# Fitting a minibinder to a bacterial helix-turn-helix regulator

How do you cover an oily stretch of helix when charged side chains sit right beside it? Burying nonpolar surface is generally favorable, but taking water away from a charge is costly unless it finds a partner. That is the problem posed by our target, a bacterial helix-turn-helix transcriptional regulator.

Here is the target: MTDARPSQSPIRKPDGGDAVPDDGAAGSIEEIVDRSEEAVAFLKALGHGGRLRILCHLISGEKTVSELEALLGLTQSGVSQQLARLRLEGLVQSRRDGHAIHYSITDPKVIQLVALLGQLFCTPADPA

And here is our starting minibinder, 91 residues long: SFADVYRFAAALKRLFRQLAPYLKDKKKAEELYKKFMKKYSKTIKATEKLEKAEGEEKLREKLKEEILDYIEDMFMIIANLAEKIGKERAQ

Predicted starting complex, target first:
């Protein structure tokens, strides 16, 4: 007893060729497909110039709004608006320290995804 | 090393290729792939230029901005692909 007819994939089959190891790409494909609205929001957050740059600078450690505006050459309100969006998406968190609010990355997937960019473009060095 | 930027771009390409089979609209998937590959190629070329631009600080800064912009564009194209997959599954 045999089932002989395989279905064809018209675009390409997933390939197991020269895969690049763990470099901050998205996680499980099934997770992305199953949670597509969250995946879209996550990817759109990274596809916005102000937010990706903020994340790059946060890889080296937590920062205040003032530190980020100085690093990015943006207004305080512009940085605050992008941080609010990132916090809404669960990508950053805040910690109060007296009169200052410090932001840091919460999502390990974000850290892996942008760590390479941070070492080349956004921070001088990331502590080991 | 700039090899890590090339590996990051390759990982985004792999992510696109892993997601594309889930979109039933194969013509749309091919259109998005062409847009993605245009940005991918620009990322590679700009990174090669950055490697050769030692000592040219204004050019280096401009190239870093361009590379980040191309990477952001690639994320948005992948987001568009994922969004269309999600819309098909909601039907």
């Amino acid at each position: 007893m045999t089932d002989a007819r395989p279905s064809q994939s018209p675009i390409r089959k997933p390939d197991g060729g020269d895969a690049v190891p763990d470099d901050g790409a998205a996680g499980s494909i099934e997770e992305i497909v199953d949670r597509s609205e969250e995946a879209v929001a996550f990817l759109k957050a990274l596809g916005h110039g102000g937010r990706l740059r903020i994340l790059c600078h946060l890889i080296s450690g937590e920062k205040t709004v003032s530190e980020l505006e100085a690093l990015l050459g943006l207004t305080q309100s512009g940085v605050s608006q992008q941080l609010a969006r990132l916090r809404l998406e669960g990508l950053v968190q805040s910690r109060r320290d007296g009169h200052a609010i410090h932001y840091s990355i919460t999502d390990p997937k974000v850290i892996q995804l942008v760590a390479l960019l941070g070492q080349l473009f956004c921070t001088p060095a990331d502590p080991a | 090393s700039f090899a890590d930027v090339y590996r990051f771009a390759a990982a985004l390409k792999r992510l696109f290729r892993q997601l594309a089979p889930y979109l039933k609209d194969k013509k749309k998937a091919e259109e998005l792939y062409k847009k993605f590959m245009k940005k991918y190629s620009k990322t590679i070329k700009a990174t090669e230029k950055l490697e050769k631009a030692e000592g040219e600080e204004k050019l280096r800064e401009k190239l870093k901005e361009e590379i980040l912009d191309y990477i952001e564009d690639m994320f948005m194209i992948i987001a568009n692909l994922a969004e269309k997959i999600g819309k098909e599954r909601a039907q």

Every structure and outcome here is computed, so take each as a presumably sensible estimate and never as a measurement. Each candidate makes substitutions in the current lead, the best binder design up to that point.

## The target's Arg53 and C-terminal helix

We begin with p.Asp69Tyr + p.Phe75Met, which ranks lower than the start. On the binder's third helix, Asp69 originally forms a salt bridge with target Arg53, while Phe75 rests against target Leu43, Leu46 and Leu113. The candidate cannot be placed reliably on the target. Losing either the charge or the ring could be responsible.

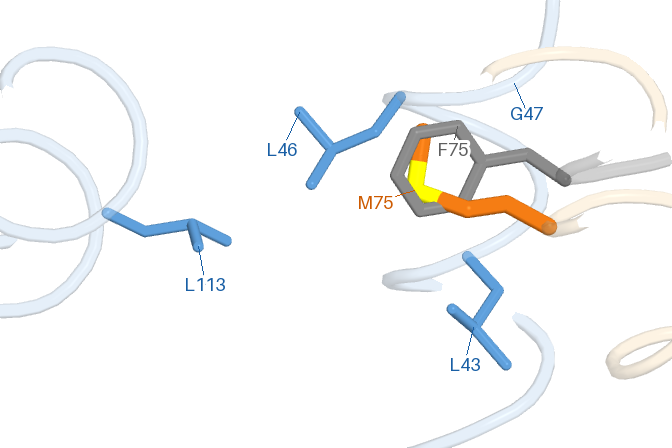
Here is p.Phe75Met, with the old side chain gray, the new one orange, and target Leu43, Leu46, Gly47 and Leu113 blue. Throughout, dashed lines are the polar contacts of just the one model drawn; a bond that most other predictions lack is treated as absent in the text.

Next, p.Asp4Gly + p.Glu65Asp scores above the start. Binder Asp4 lies against target Leu116, which the glycine only grazes, and the shorter acid at position 65 keeps the salt bridge to target Arg53. The binder shifts: its Phe2 meets target Gln119, and its Lys64 and Ile67 reach target Leu120. In exchange, binder Ile67 leaves target Phe121 and binder Glu72 leaves target Leu52. Removing a charge beside a leucine may help, but we cannot separate the substitutions. Both go into the current lead.

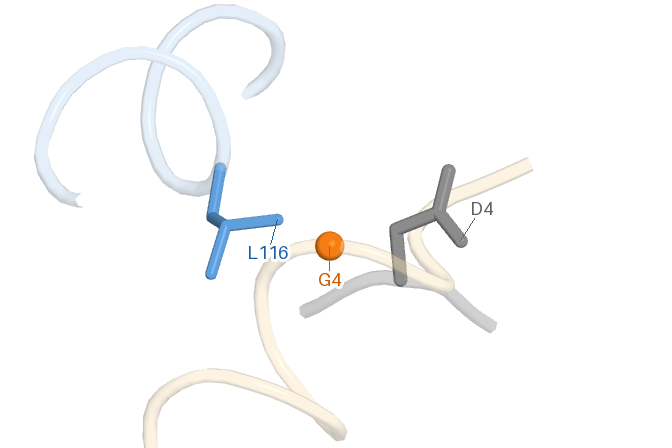
We see p.Asp4Gly beside target Leu116.

With p.Leu15His + p.Ala20Glu, we get a large predicted loss. In the binder's first helix, Leu15 only brushes target Ile29, Ile32 and Leu43, and Ala20 has no lasting contact, yet the candidate finds no dependable pose. Perhaps the polar replacements disturb the binder's own packing.

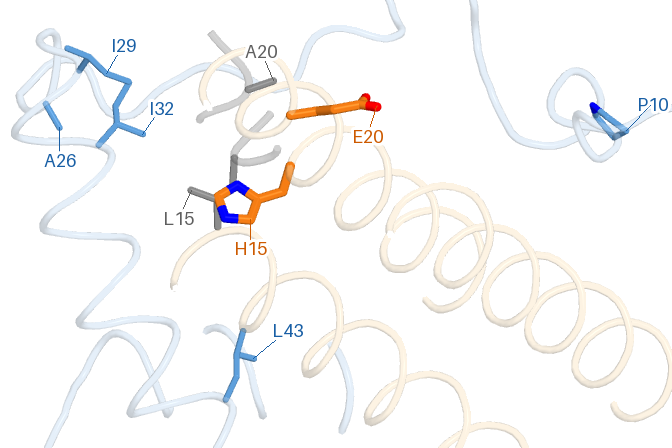
This is p.Leu15His + p.Ala20Glu, with target residues including Ile29, Ile32 and Leu43.

The combination p.Phe8Val + p.Leu15His + p.Leu19Phe ranks far lower than the current lead. Beforehand, binder Phe8 covers target Leu113, Leu116 and Leu117, and binder Leu19 meets target Ile29 and Ile32. Afterward, the placement is too uncertain to read. Binder His15 is shared with the previous candidate, which makes it a suspect, although it never appears alone.

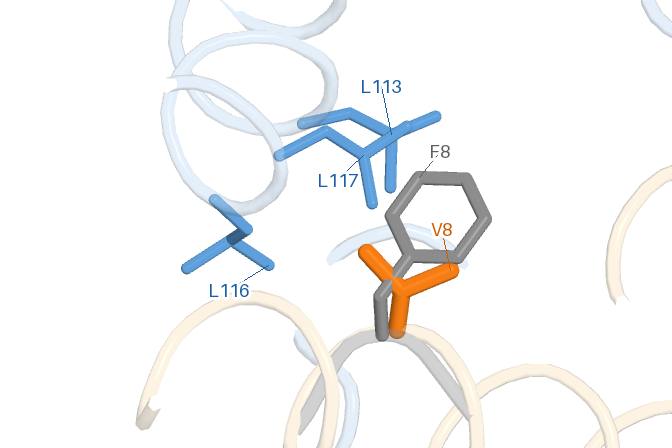
The p.Phe8Val variant is laid onto the earlier pose, beside target Leu113, Leu116 and Leu117.

Now take p.Phe2Asn + p.Gly4Gln + p.Ala11Ser, which scores far below the current lead. Binder Phe2, in the opening loop, lies against target Gln119 and Leu120 and makes a backbone hydrogen bond to that glutamine. Asparagine keeps none of this. Binder Gln4 merely skims target Leu116 and Gln119, and position 11 loses its faint touch on target Asp23. The pose moves, taking binder Lys64 and Ile67 off target Leu120, so uncovering that leucine is a plausible cost.

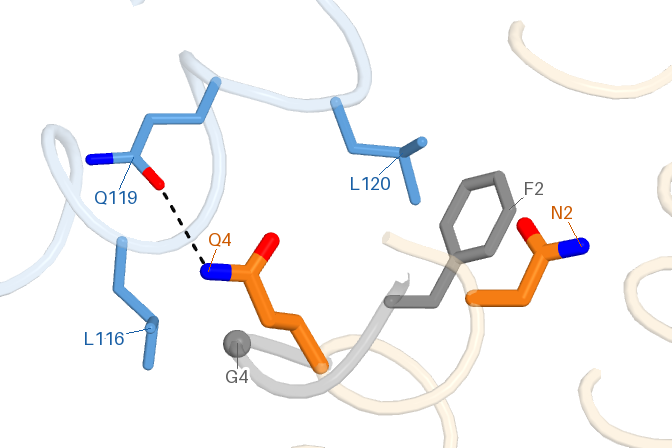
Here p.Gly4Gln and p.Phe2Asn appear with target Leu116, Gln119 and Leu120.

## The surface around target Val40, and the binder's first helix

A single substitution, p.Ala82Leu, brings a predicted gain. On the binder's third helix, alanine hardly reaches target Ser36, Val40 and Leu43, whereas leucine settles against target Ile32, Ser36, Ala39 and Val40. The pose adjusts, and binder Leu19 gives up target Ile32. The longer nonpolar side chain probably fills space that a methyl group leaves empty. This becomes the current lead.

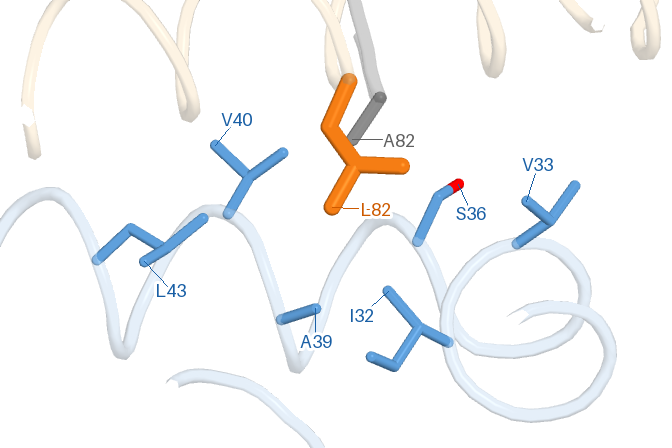
We see p.Ala82Leu among target Ile32, Val33, Ser36, Ala39, Val40 and Leu43.

Then p.Arg14Asn leaves the ranking essentially unchanged. In this pose, neither side chain holds on to the target. Binder Ala79 picks up target Lys44, to no evident advantage, and the current lead stays.

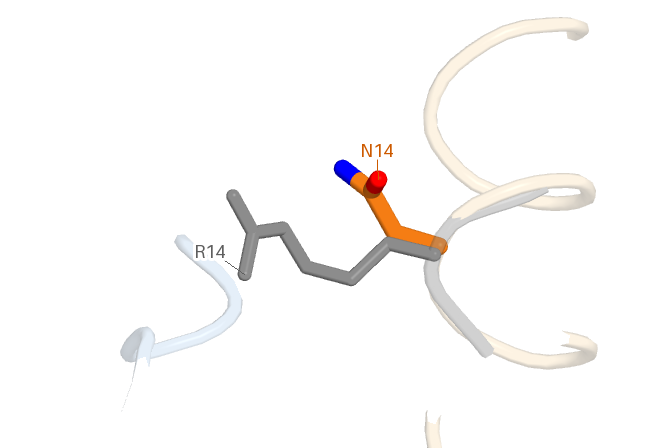
This is p.Arg14Asn, with no target residue near enough to draw.

On the same helix, p.Phe8Asn ranks lower. Where the ring spans target Leu113, Leu116 and Leu117, asparagine retains only Leu117, and binder Phe2 also slips off target Gln119. A small polar amide is presumably a poor partner for leucines, which offer no side-chain hydrogen bonds.

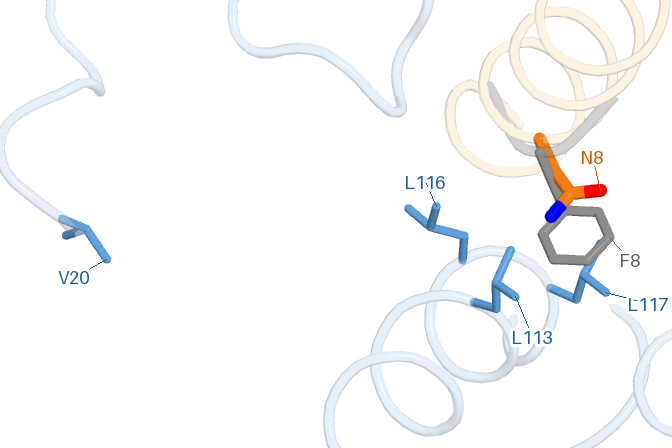
Here is p.Phe8Asn with target Val20, Leu113, Leu116 and Leu117.

The candidate p.Phe8Leu + p.Arg14Asn + p.Leu23Ala scores above the current lead. Binder Leu8 keeps target Leu116 and Leu117 and lets go of target Leu113, against which binder Phe75 now packs, as it does in the starting design. Binder positions 14 and 23 have no stable contact before or after. So position 8 can apparently do without a ring here, though the contacts do not tell us which substitution supplies the gain. We carry all three forward.

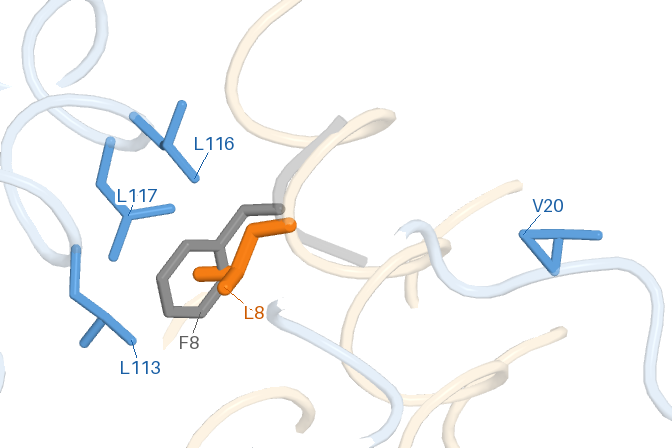
Target Val20, Leu113, Leu116 and Leu117 are drawn around p.Phe8Leu.

## The turn at target Gly49, and the binder's periphery

For p.Glu72Phe, the result is a large predicted loss. In the current lead, this third-helix glutamate lies against target Gly47 and Leu52. Phenylalanine keeps both and adds target His48 and Gly49, but the binder moves. Its Asp65 loses the salt bridge to target Arg53, its Lys64 loses a hydrogen bond to the backbone of target Leu120, and its Phe2 leaves target Gln119. Making room for the ring seems to cost more elsewhere than it earns locally.

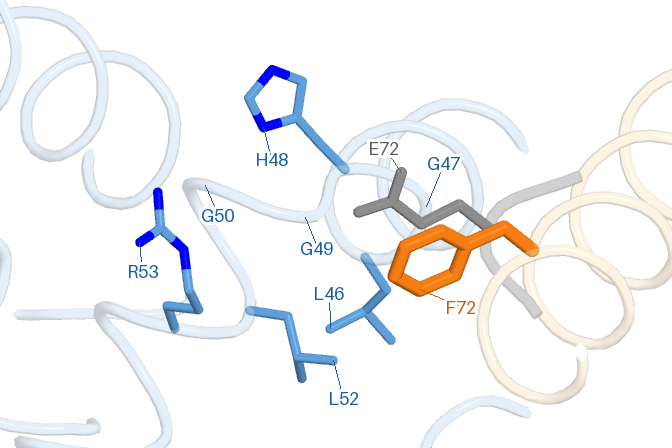
We see p.Glu72Phe beside target Gly47, His48, Gly49, Leu52 and Arg53.

The pair p.Glu30Ala + p.Phe36Ile ranks about level with the current lead. Both positions are on the binder's second helix and engage the target in neither version, which may explain the indifference. Neither substitution is kept.

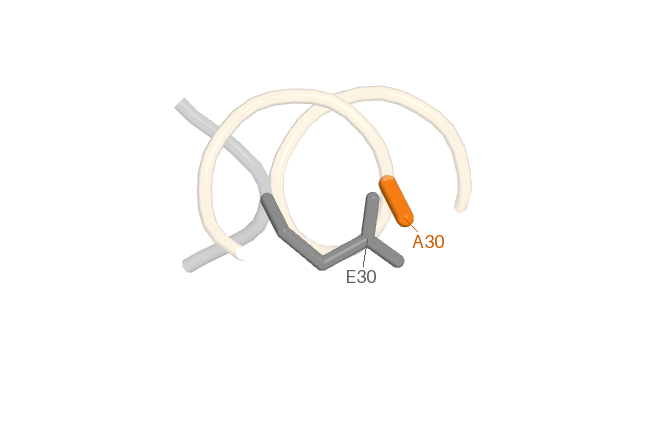
Here is p.Glu30Ala, with no target residue within drawing distance.

With p.Arg7Glu + p.Lys13Arg + p.Lys49Glu, we see no appreciable change. None of the original residues has a steady partner on the target, and of the new ones only Glu7 grazes target Leu116. Even charge reversal seems tolerated at positions 7 and 49. The current lead stands.

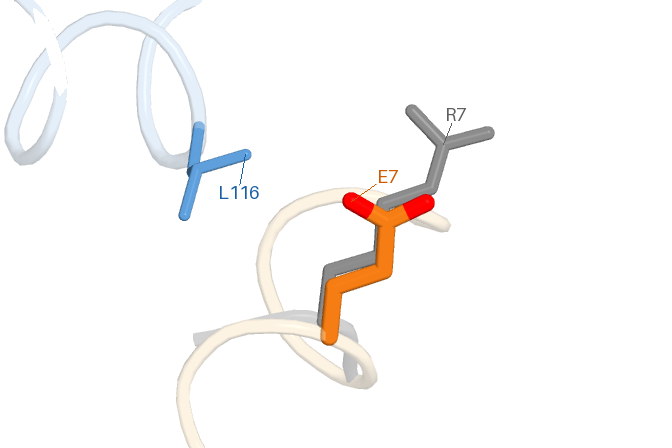
This view shows p.Arg7Glu and target Leu116.

## The patches around target Leu46 and Ile29

Now p.Leu19Phe + p.Phe75Asn + p.Ile78Val scores far below the current lead. Binder Phe19 adds target Ile32 and Val33 to the existing contact with Ile29, and binder Val78 sits more firmly on target Leu43 than isoleucine does. As the pose shifts, binder Leu82 trades target Ile32 for Val33. Binder Asn75 stays on target Leu46 and hydrogen-bonds to its backbone, but loses the ring's contacts with target Leu43 and Leu113. That lost nonpolar cover may outweigh the additions, although no substitution is isolated here.

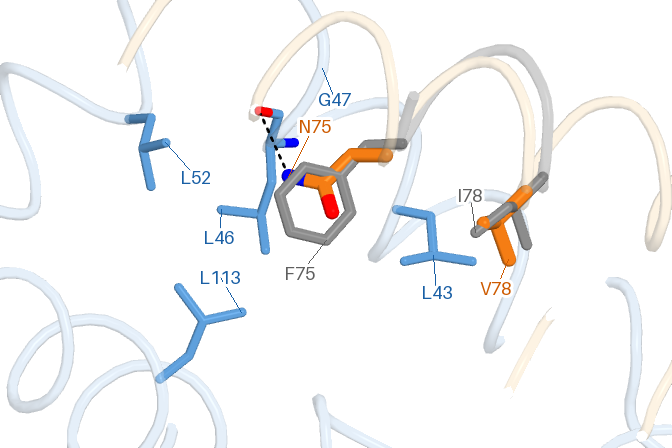
Here p.Phe75Asn and p.Ile78Val appear with target Leu43, Leu46, Gly47, Leu52 and Leu113.

From p.Arg17Phe + p.Leu19Arg + p.Arg89Gln comes a predicted loss. Binder Arg89 lies on target Val33 and pairs with target Asp34, while glutamine does neither. Binder Arg19 takes over that salt bridge, abandoning the leucine's contact with target Ile29, and position 17 loses a slight touch on target Gly17. In the altered pose, binder Ala11 meets target Ala26 and binder Glu72 pairs with target Arg53. However, binder Gln18 and Tyr22 both leave target Ile29, and the tyrosine also leaves target Val33. The new ion pairs apparently cannot repay the lost packing.

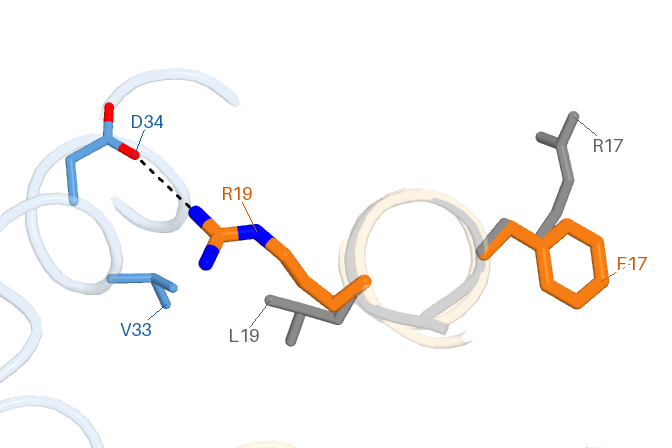
We see p.Leu19Arg and p.Arg17Phe with target Val33 and Asp34, the old binder laid onto the new pose.

## The rims and center of the interface

The substitution p.Lys64Ile roughly ties with the current lead. Both side chains touch target Leu120, but lysine hydrogen-bonds to its backbone, whereas isoleucine adds packing against target Phe121. It looks like an even trade, and lysine stays.

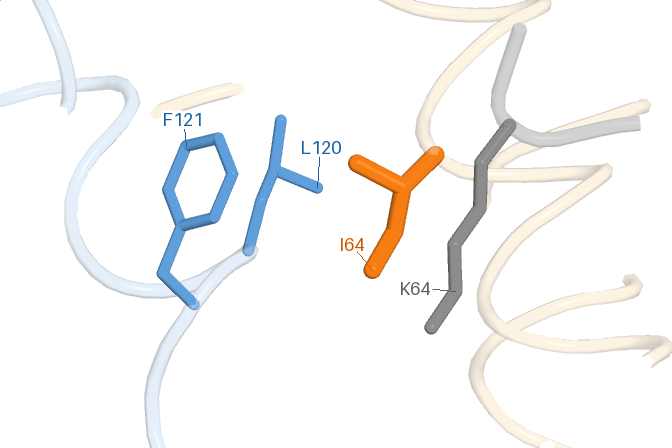
This is p.Lys64Ile beside target Leu120 and Phe121.

Next, p.Tyr22Trp + p.Ala79Leu ranks far lower. In the current lead, binder Tyr22 rests on target Ile29 and Val33, and binder Ala79 on target Leu43 and Lys44. The candidate has no trustworthy pose. Both substitutions enlarge side chains that already meet the target, so crowding at either site is a reasonable guess.

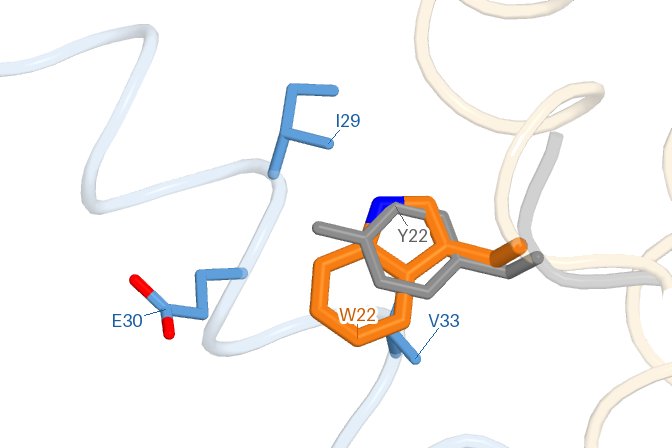
Here is p.Tyr22Trp with target Ile29, Glu30 and Val33.

On its own, p.Arg7Glu scores about the same as the current lead. Arginine has no persistent contact and glutamate only brushes target Leu116, so there seems little to gain or lose. It is not retained.

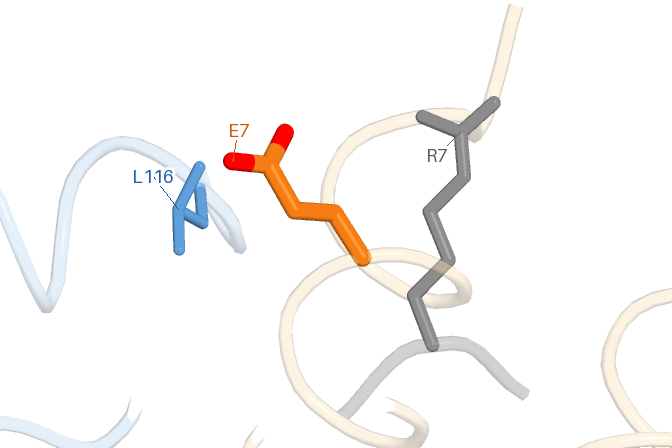
We see p.Arg7Glu next to target Leu116.

## The interface as a whole

The best design overall carries p.Asp4Gly + p.Phe8Leu + p.Arg14Asn + p.Leu23Ala + p.Glu65Asp + p.Ala82Leu. It ranks far higher than the start, and its interface is predicted with confidence.

Here is its sequence: SFAGVYRLAAALKNLFRQLAPYAKDKKKAEELYKKFMKKYSKTIKATEKLEKAEGEEKLREKLKDEILDYIEDMFMIIANLLEKIGKERAQ

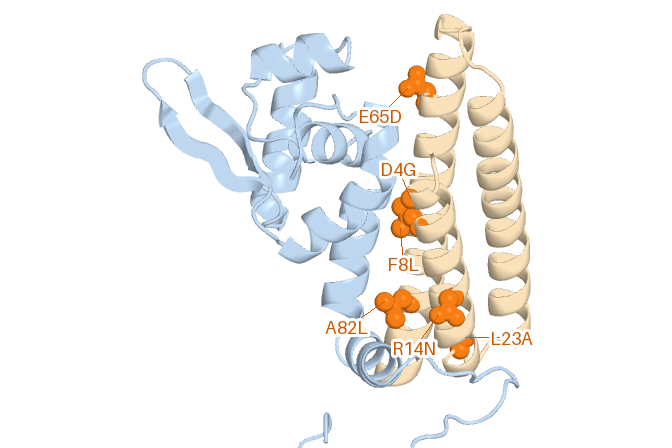
The whole final complex shows the target in pale blue, the binder in pale orange, and the side chains that differ from the start as orange spheres.

So what does this target want? The predictions favor a largely nonpolar face built from the binder's first and third helices. At one end, binder Phe2, Val5, Ile67 and Leu68 gather around target Leu120, and leucine or phenylalanine at position 8 covers target Leu116 and Leu117. In the center, binder Phe75 spans target Leu43, Leu46 and Leu113, flanked by binder Ile71, Met76 and a small Ala79. At the other end, binder Gln18, Leu19 and Tyr22 cover target Ile29, while leucine at position 82, the only gain traced to a single substitution, reaches the surface around target Val40.

The favored design also answers the bordering charges, pairing binder Asp65, Glu83 and Arg89 with target Arg53, Lys44 and Asp34, respectively.

The predictions argue against asparagine at binder position 8 and phenylalanine at 72. With less certainty, because those substitutions come in groups, they discourage removing the rings at 2 and 75, putting histidine at 15, replacing Leu19, or enlarging 22 and 79. They favor added bulk where there appears to be room for it, and where the surrounding packing and salt bridges largely survive.